Researcher: How does a small protein grip a helical surface where charged side chains surround aromatic rings and small alanines? It must cover the nonpolar parts while finding partners for the polar groups it takes away from water. The target here is a four helix bundle protein from a Verrucomicrobiota bacterium, and the binder is a 94-residue minibinder.

Target sequence: MEEFTEFAAFQRCRAFACELAKLLKKGRFARDPELVHQMRKAMISVYANFAEGFERDGNKEFAQFLSQAKGSVGELRGQMLYAFDNGLISHQELEVIDRLGVEASRMLGGLMRYLNDSDLQGRKFKLRRLHADAERNFQDPPRDDVPQKGAH

Starting binder: MPDREFSTLAEVFAYIYDEVARSGGPAPSTQALVDMIDDAIAAEAREVESPEERERLDEDHDDALGALSVLSYVLQHDREAALRFLARAIERFR

Co-folded model of the target and the binder:
């Protein structure tokens, strides 16, 4: 069965959300329950938009929902900076969580760029579509002379 | 011959290609593969001399992460499609 959880971009979003959830359980966050509520809404929005986008039939629709998920990651990053500025998390906690947020944001952006652009466009990433393309088009043989890096 | 230290994006995707061809998928975790991409970008960044080259490298970084995300999905369903995708990724980052 095809699942949105199979994308590396989702896996990185999930890693970010899981670590963030641990931070939100710390007692200092009792000082600002409104912030916690808003952050949990944004965390849920990341999951929900990824899943909804996956269930849509078009790559461009998927990318549109991923854009909303990426916006929610950005919101969370801003909220964590606010939490740090107000003494709710330490500098070390901010550094760890922001690194994960940056990674999630980049993974979402990369997937969006891929879905919106290039020779790999269309519905080629749905299982039924990938299978049909493989049967119709005969695969190009892999090259034996795999490129090596020349930059040093 | 590069092993687990890669200097270019093409080398990372060539490594993944070989793993998929040999055993059906890469042994490293998603995080390890992301780290390999980050390391290759860092190595390539050492040769960047202009803002235009930096912008191109940043685009390559994003494209590589997107390619990894698509690959992780395709591998669950169609090994031959994954190999074709990887061959194209190697050429893209050459």
């Amino acid at each position: 069965m095809e699942e949105f959880t199979e994308f590396a971009a989702f896996q990185r979003c999930r890693a970010f959300a899981c670590e963030l959830a641990k931070l939100l359980k710390k007692g200092r966050f009792a000082r600002d329950p409104e912030l916690v509520h808003q952050m949990r809404k944004a965390m849920i929005s990341v999951y929900a938009n990824f899943a909804e986008g996956f269930e849509r039939d078009g790559n461009k629709e998927f990318a549109q929902f991923l854009s909303q998920a990426k916006g929610s990651v950005g919101e969370l990053r801003g909220q964590m900076l606010y939490a740090f500025d107000n003494g709710l998390i330490s500098h070390q906690e901010l550094e760890v969580i922001d690194r994960l947020g940056v990674e999630a944001s980049r993974m979402l952006g990369g997937l969006m760029r891929y879905l919106n652009d290039s020779d790999l466009q269309g519905r080629k990433f749905k299982l039924r579509r990938l299978h049909a393309d493989a049967e119709r088009n005969f695969q190009d043989p892999p090259r034996d002379d795999v490129p090596q890096k020349g930059a040093h | 011959m590069p092993d687990r230290e890669f200097s270019t994006l093409a080398e990372v995707f060539a490594y993944i290609y070989d793993e998929v061809a040999r055993s059906g998928g890469p042994a490293p975790s998603t995080q390890a593969l992301v780290d390999m991409i980050d390391d290759a970008i860092a190595a390539e960044a050492r040769e960047v001399e202009s803002p235009e080259e930096r912008e191109r490298l940043d685009e390559d970084h994003d494209d590589a992460l997107g390619a990894l995300s698509v690959l992780s999905y395709v591998l669950q369903h169609d090994r031959e499609a994954a190999l074709r995708f990887l061959a194209r990724a190697i050429e893209r980052f050459r």

Modeller: All the structures and effects we discuss come from computation, not from experiment. The starting binder lays its third helix along the target. Binder D62 and D63 form salt bridges with target R106 and R113, while binder S69 and S72 hydrogen bond to the target backbone around A8. Nearby, binder V70 and Y73 rest against aromatic side chains.

Researcher: With that binder as the parent sequence, what does A10→F/E47→N do?

Modeller: Computed binding goes down, so the parent sequence stays. These positions, in the binder's first and second helices, make no lasting contact with the target before or after. The binder shifts on the target, but the contacts don't reveal which mutation is responsible.

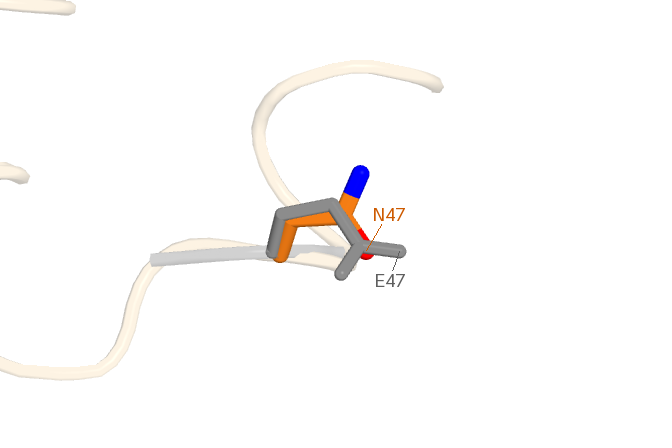
E47→N, with no target residue near enough to draw and the old binder overlaid on the new pose; close-ups show old side chains in gray, new ones in orange and target residues in blue. Throughout, dashed lines are the polar contacts of just the one model drawn; some don't hold up in repeat predictions, and the text doesn't count them.

Researcher: And E47→Q/D63→P?

Modeller: Here too computed binding goes down, and both are dropped. Binder position 47 still touches nothing on the target. P63 lies against target R113 but cannot form the aspartate's salt bridge, and proline may also distort the third helix. The pose moves: binder D38 gains a salt bridge to target R12, while binder T30 and Q31 lose hydrogen bonds to target Q11 and R12. Proline is the likelier culprit, though it isn't tested alone.

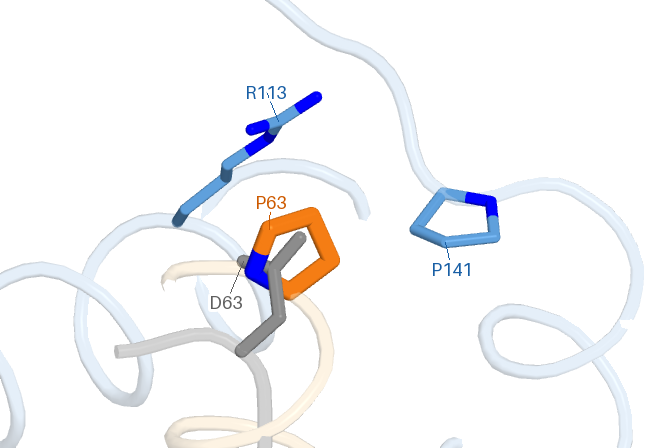
D63→P with target R113 and P141, the old binder overlaid on the new pose.

Researcher: What about D38→M, in the second helix?

Modeller: Computed binding goes down sharply, and D38 stays. The binder's aspartate sits near target E103, so removing its negative charge might relieve repulsion. Yet the model cannot place this design on the target with confidence, which leaves no reliable contacts to explain the drop.

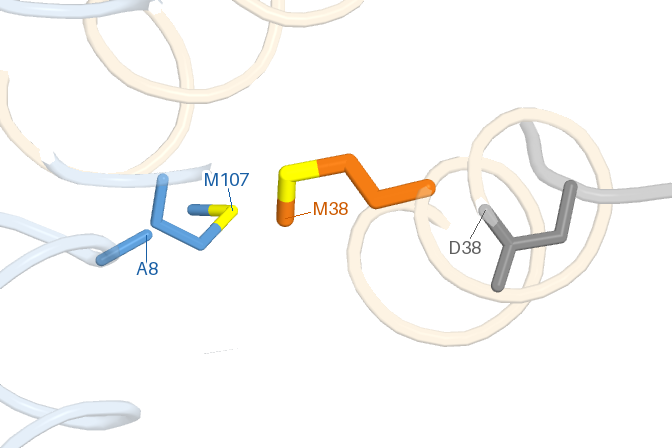
D38→M with target A8 and M107, the variant overlaid on the earlier design's pose.

Researcher: How does A42→E/A67→L fare?

Modeller: Computed binding goes up, and this design becomes the parent sequence. Binder position 42 has no steady contact either way. In the third helix, L67 reaches target Y114 and L120, where alanine made no lasting contact. Binder Q31 and S72 also settle against target R12 and A8. Leucine covering nonpolar surface is a plausible reason, but the gain belongs to the pair.

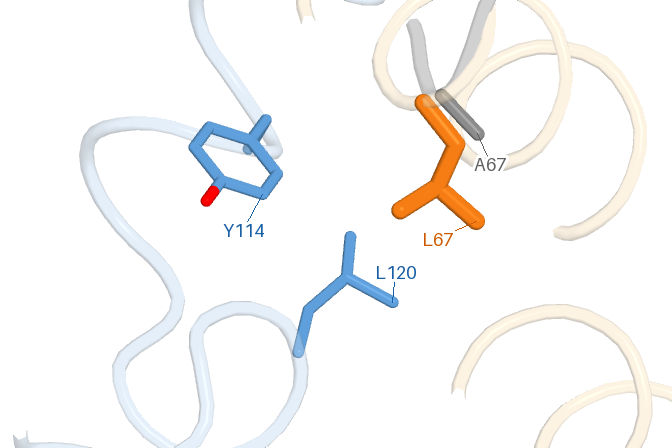
A67→L with target Y114 and L120.

Researcher: Suppose we add S69→T/R84→Q.

Modeller: Computed binding goes down a long way, so neither is kept. Binder T69 retains serine's hydrogen bonds to the backbone of target A8 and A9 and additionally touches target L111, while binder Q31 loses contact with target R12. Position 84, in the binder's fourth helix, stays clear of the target. Threonine's extra methyl may crowd a tight spot, although the two mutations aren't separated.

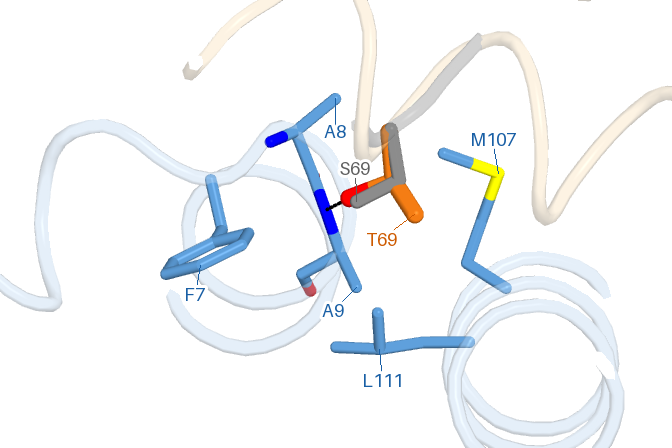
S69→T with target F7, A8, A9, M107 and L111.

Researcher: What happens with D78→S/F85→L?

Modeller: Computed binding goes up, and both join the parent sequence. Binder position 78 lies in a loop and has no steady target contact. In the fourth helix, L85 leans on target Y114 just as phenylalanine did, so that contact doesn't need an aromatic ring. With the same partners before and after, the source of the gain is unclear.

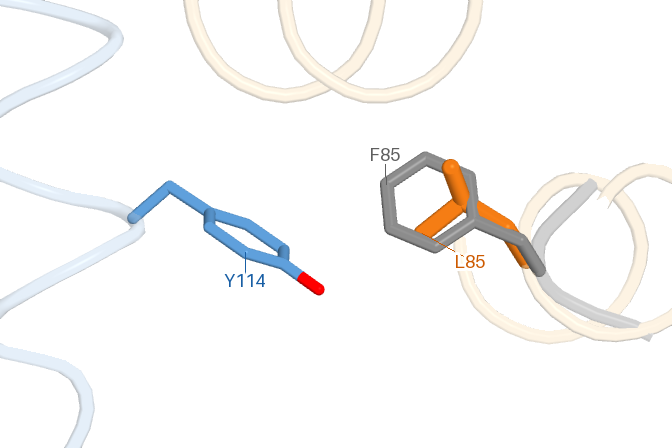
F85→L with target Y114, the old binder overlaid on the new pose.

Researcher: And D62→E, which lengthens an acidic side chain?

Modeller: With this single mutation computed binding goes up, and E62 is carried forward. The binder's aspartate formed a salt bridge with target R106 and touched R113. Glutamate keeps only the R113 contact, so that bridge is dispensable. The extra methylene may fit better along the arginine, but the contacts alone don't account for the improvement.

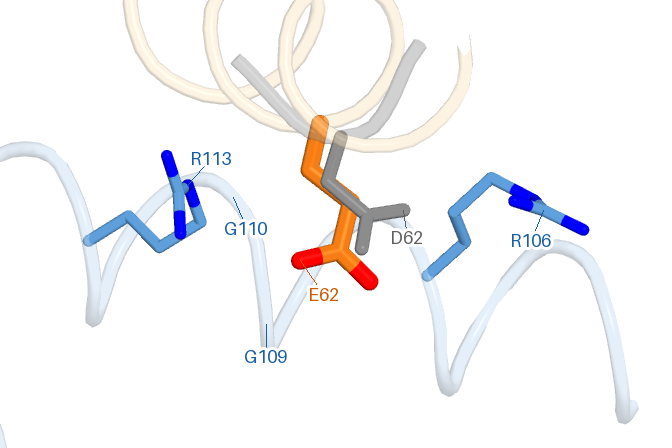
D62→E with target R106, G109, G110 and R113.

Researcher: What does reversing a charge with R84→E do?

Modeller: Computed binding holds about level, and the parent sequence is unchanged. Neither side chain steadily touches the target, and new contacts from binder S72 to target A8 and binder R88 to target G122 bring no clear benefit. This tolerance at position 84 suggests that threonine caused the loss in S69→T/R84→Q.

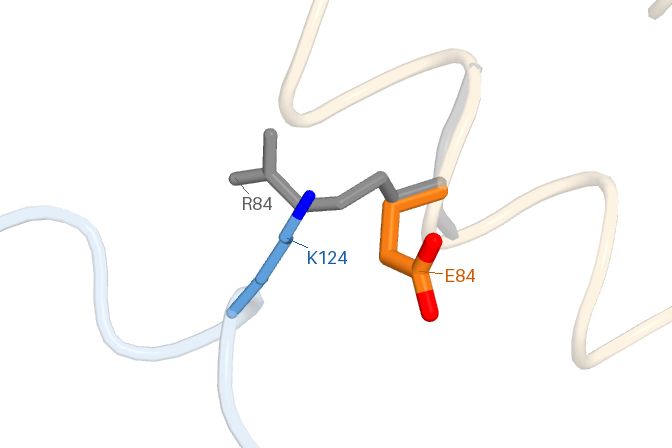
R84→E with target K124, the old binder overlaid on the new pose.

Researcher: How about S72→G?

Modeller: Computed binding goes down steeply, so serine remains. Binder S72 hydrogen bonds to the backbone of target E6 and A8, whereas glycine only grazes E6. Binder S69 and R92 also lose packing against target A9 and L120, and gains elsewhere, including a salt bridge from binder E62 to target R113, don't compensate. The missing hydroxyl probably removes an anchor, and glycine may loosen the helix too.

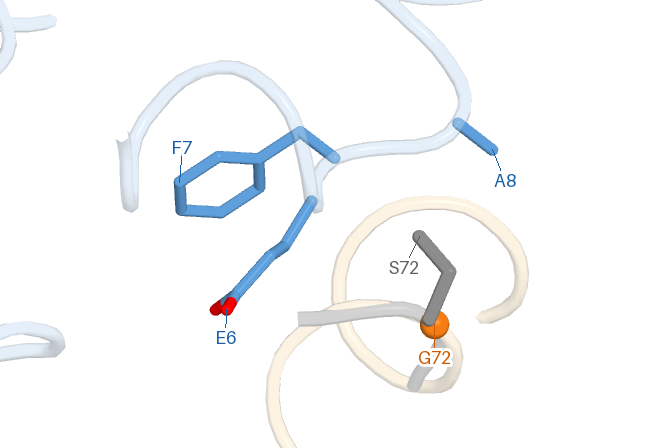
S72→G with target E6, F7 and A8.

Researcher: Does E59→Q make a difference?

Modeller: Computed binding barely moves, and we keep E59. In the binder's third helix, glutamine rests against target R113 as glutamate did, while binder V74 loses touch with target L130. The negative charge at 59 seems to contribute little.

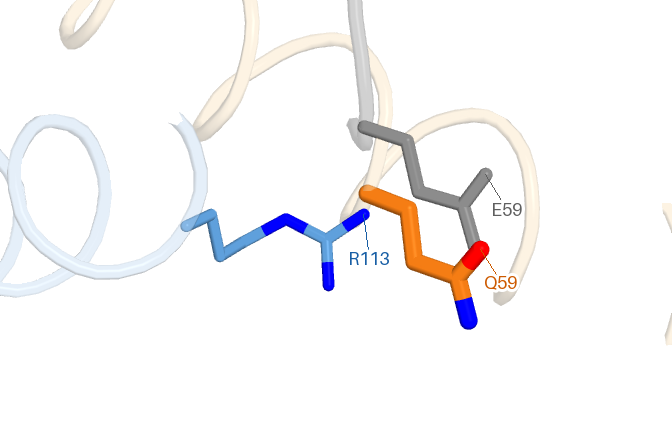
E59→Q with target R113.

Researcher: And S69→F?

Modeller: There is a large effect: computed binding goes down, and S69 is retained. The model finds no trustworthy placement for this design. Phenylalanine cannot make serine's side-chain hydrogen bonds to the backbone of target A8 and A9, and it needs far more room. Since the threonine design kept those bonds and also suffered, limited space is the inference that fits both.

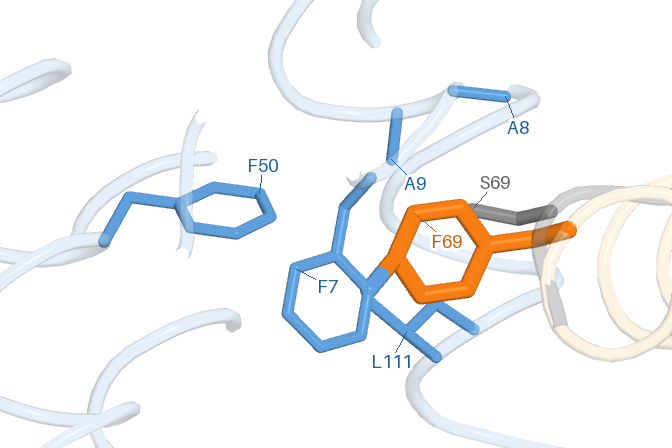
S69→F with target F7, A8, A9, F50 and L111.

Researcher: What comes of D38→M/E44→R?

Modeller: Computed binding is essentially unchanged, and the pair isn't adopted. Binder M38 removes the like-charge pairing with target E103 but only brushes target R106, and binder position 44 makes no steady contact. This is much milder than D38→M alone, though both the parent sequence and the accompanying mutation differ, so we can't say that R44 rescues it.

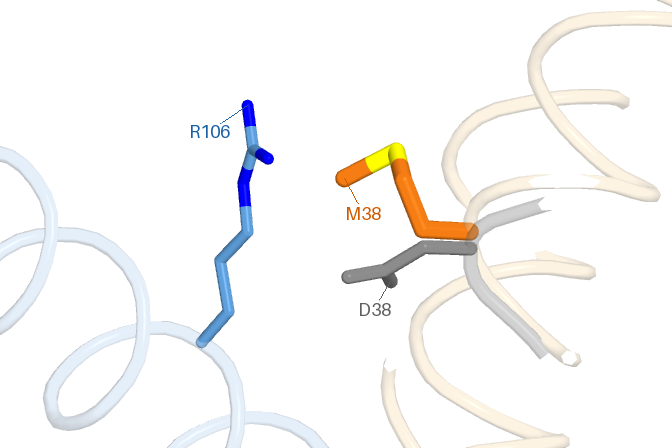
D38→M with target R106.

Researcher: What about Q76→M, near the end of the third helix?

Modeller: Computed binding stays about where it was, as does the parent sequence. The binder's methionine lies against target E6 as glutamine did, and binder V74 slips away from target L130. A polar amide seems unnecessary here, and a more hydrophobic chain offers no evident advantage.

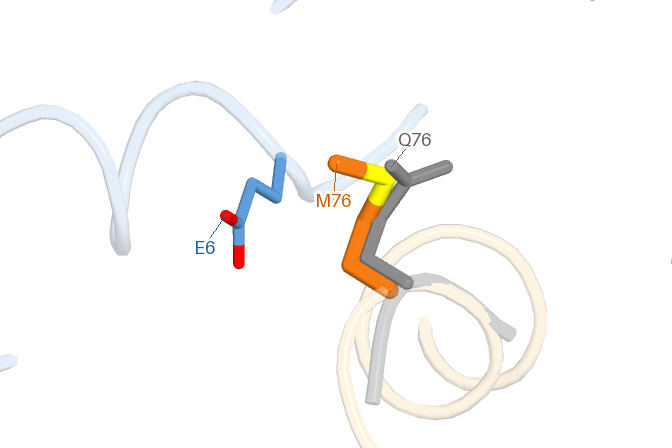
Q76→M with target E6.

Researcher: And Y17→R/E59→R?

Modeller: No appreciable change in computed binding follows, so both are left out. Position 17, in the binder's first helix, has no lasting target contact. Binder R59 still touches target R113 despite their like charges, and binder S72 gains packing against target A8. Together with E59→Q, this suggests that position 59 is fairly indifferent to charge.

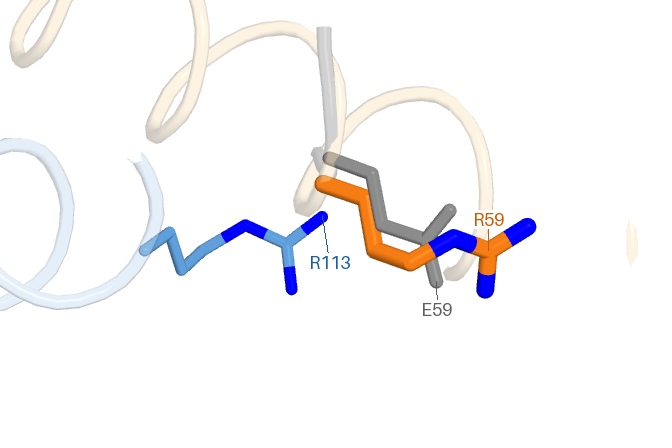
E59→R with target R113.

Researcher: How does V70→I turn out?

Modeller: Computed binding goes down, and valine stays. Binder V70 sits against target Y114 and F125. Isoleucine keeps Y114 and reaches target L111 but loses F125, and added packing between binder S72 and target A8 doesn't offset the change. The longer branch probably fits less well among the aromatic rings.

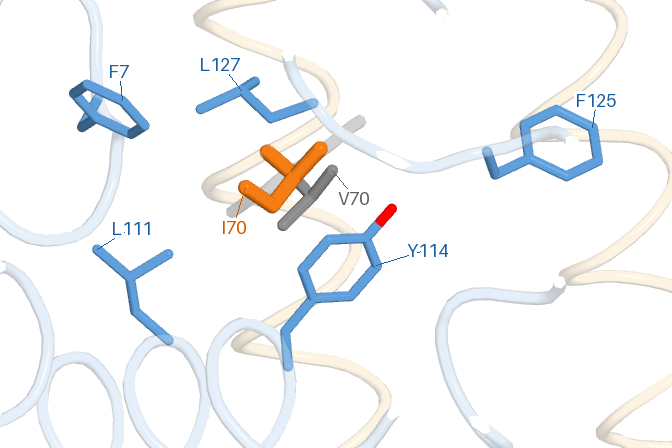
V70→I with target F7, L111, Y114, F125 and L127.

Researcher: Which design is best overall?

Modeller: The one carrying A42→E/D62→E/A67→L/D78→S/F85→L. Its computed binding is far above that of the start, and its interface is predicted with confidence.

Final binder: MPDREFSTLAEVFAYIYDEVARSGGPAPSTQALVDMIDDAIEAEAREVESPEERERLDEDHEDALGLLSVLSYVLQHSREAALRLLARAIERFR

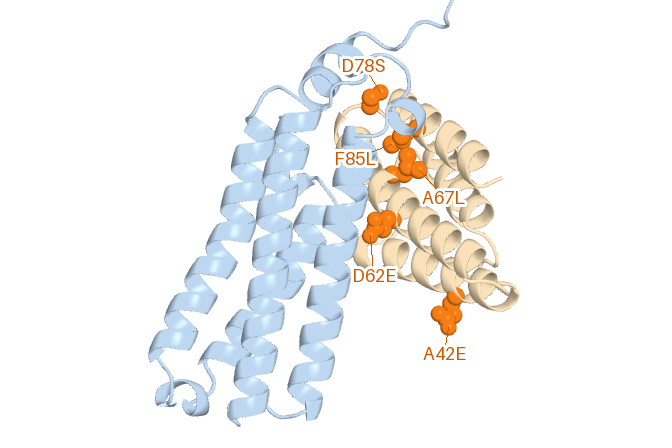
The final complex, with the target in pale blue, the binder in pale orange and the side chains that differ from the start as orange spheres.

Researcher: So what does this target want from a binder?

Modeller: The predictions favor an interface centered on the binder's third helix, with serines at 69 and 72 hydrogen bonding to the target backbone at E6, A8 and A9. They favor valine at 70 against target Y114 and F125, and glutamate at 62 beside target R113, with binder D63 supplying the salt bridge. Leucines at 67 and 85 suit target Y114, though each arrived with another mutation. Binder Y73 and H77 make extensive contacts around target E2 and E6, but are never varied.

Binder positions 59, 76 and 84 appear tolerant, while methionine at 38 brings no predicted gain. The predictions argue against extra bulk at 69 or 70, glycine at 72 and, less certainly, proline at 63.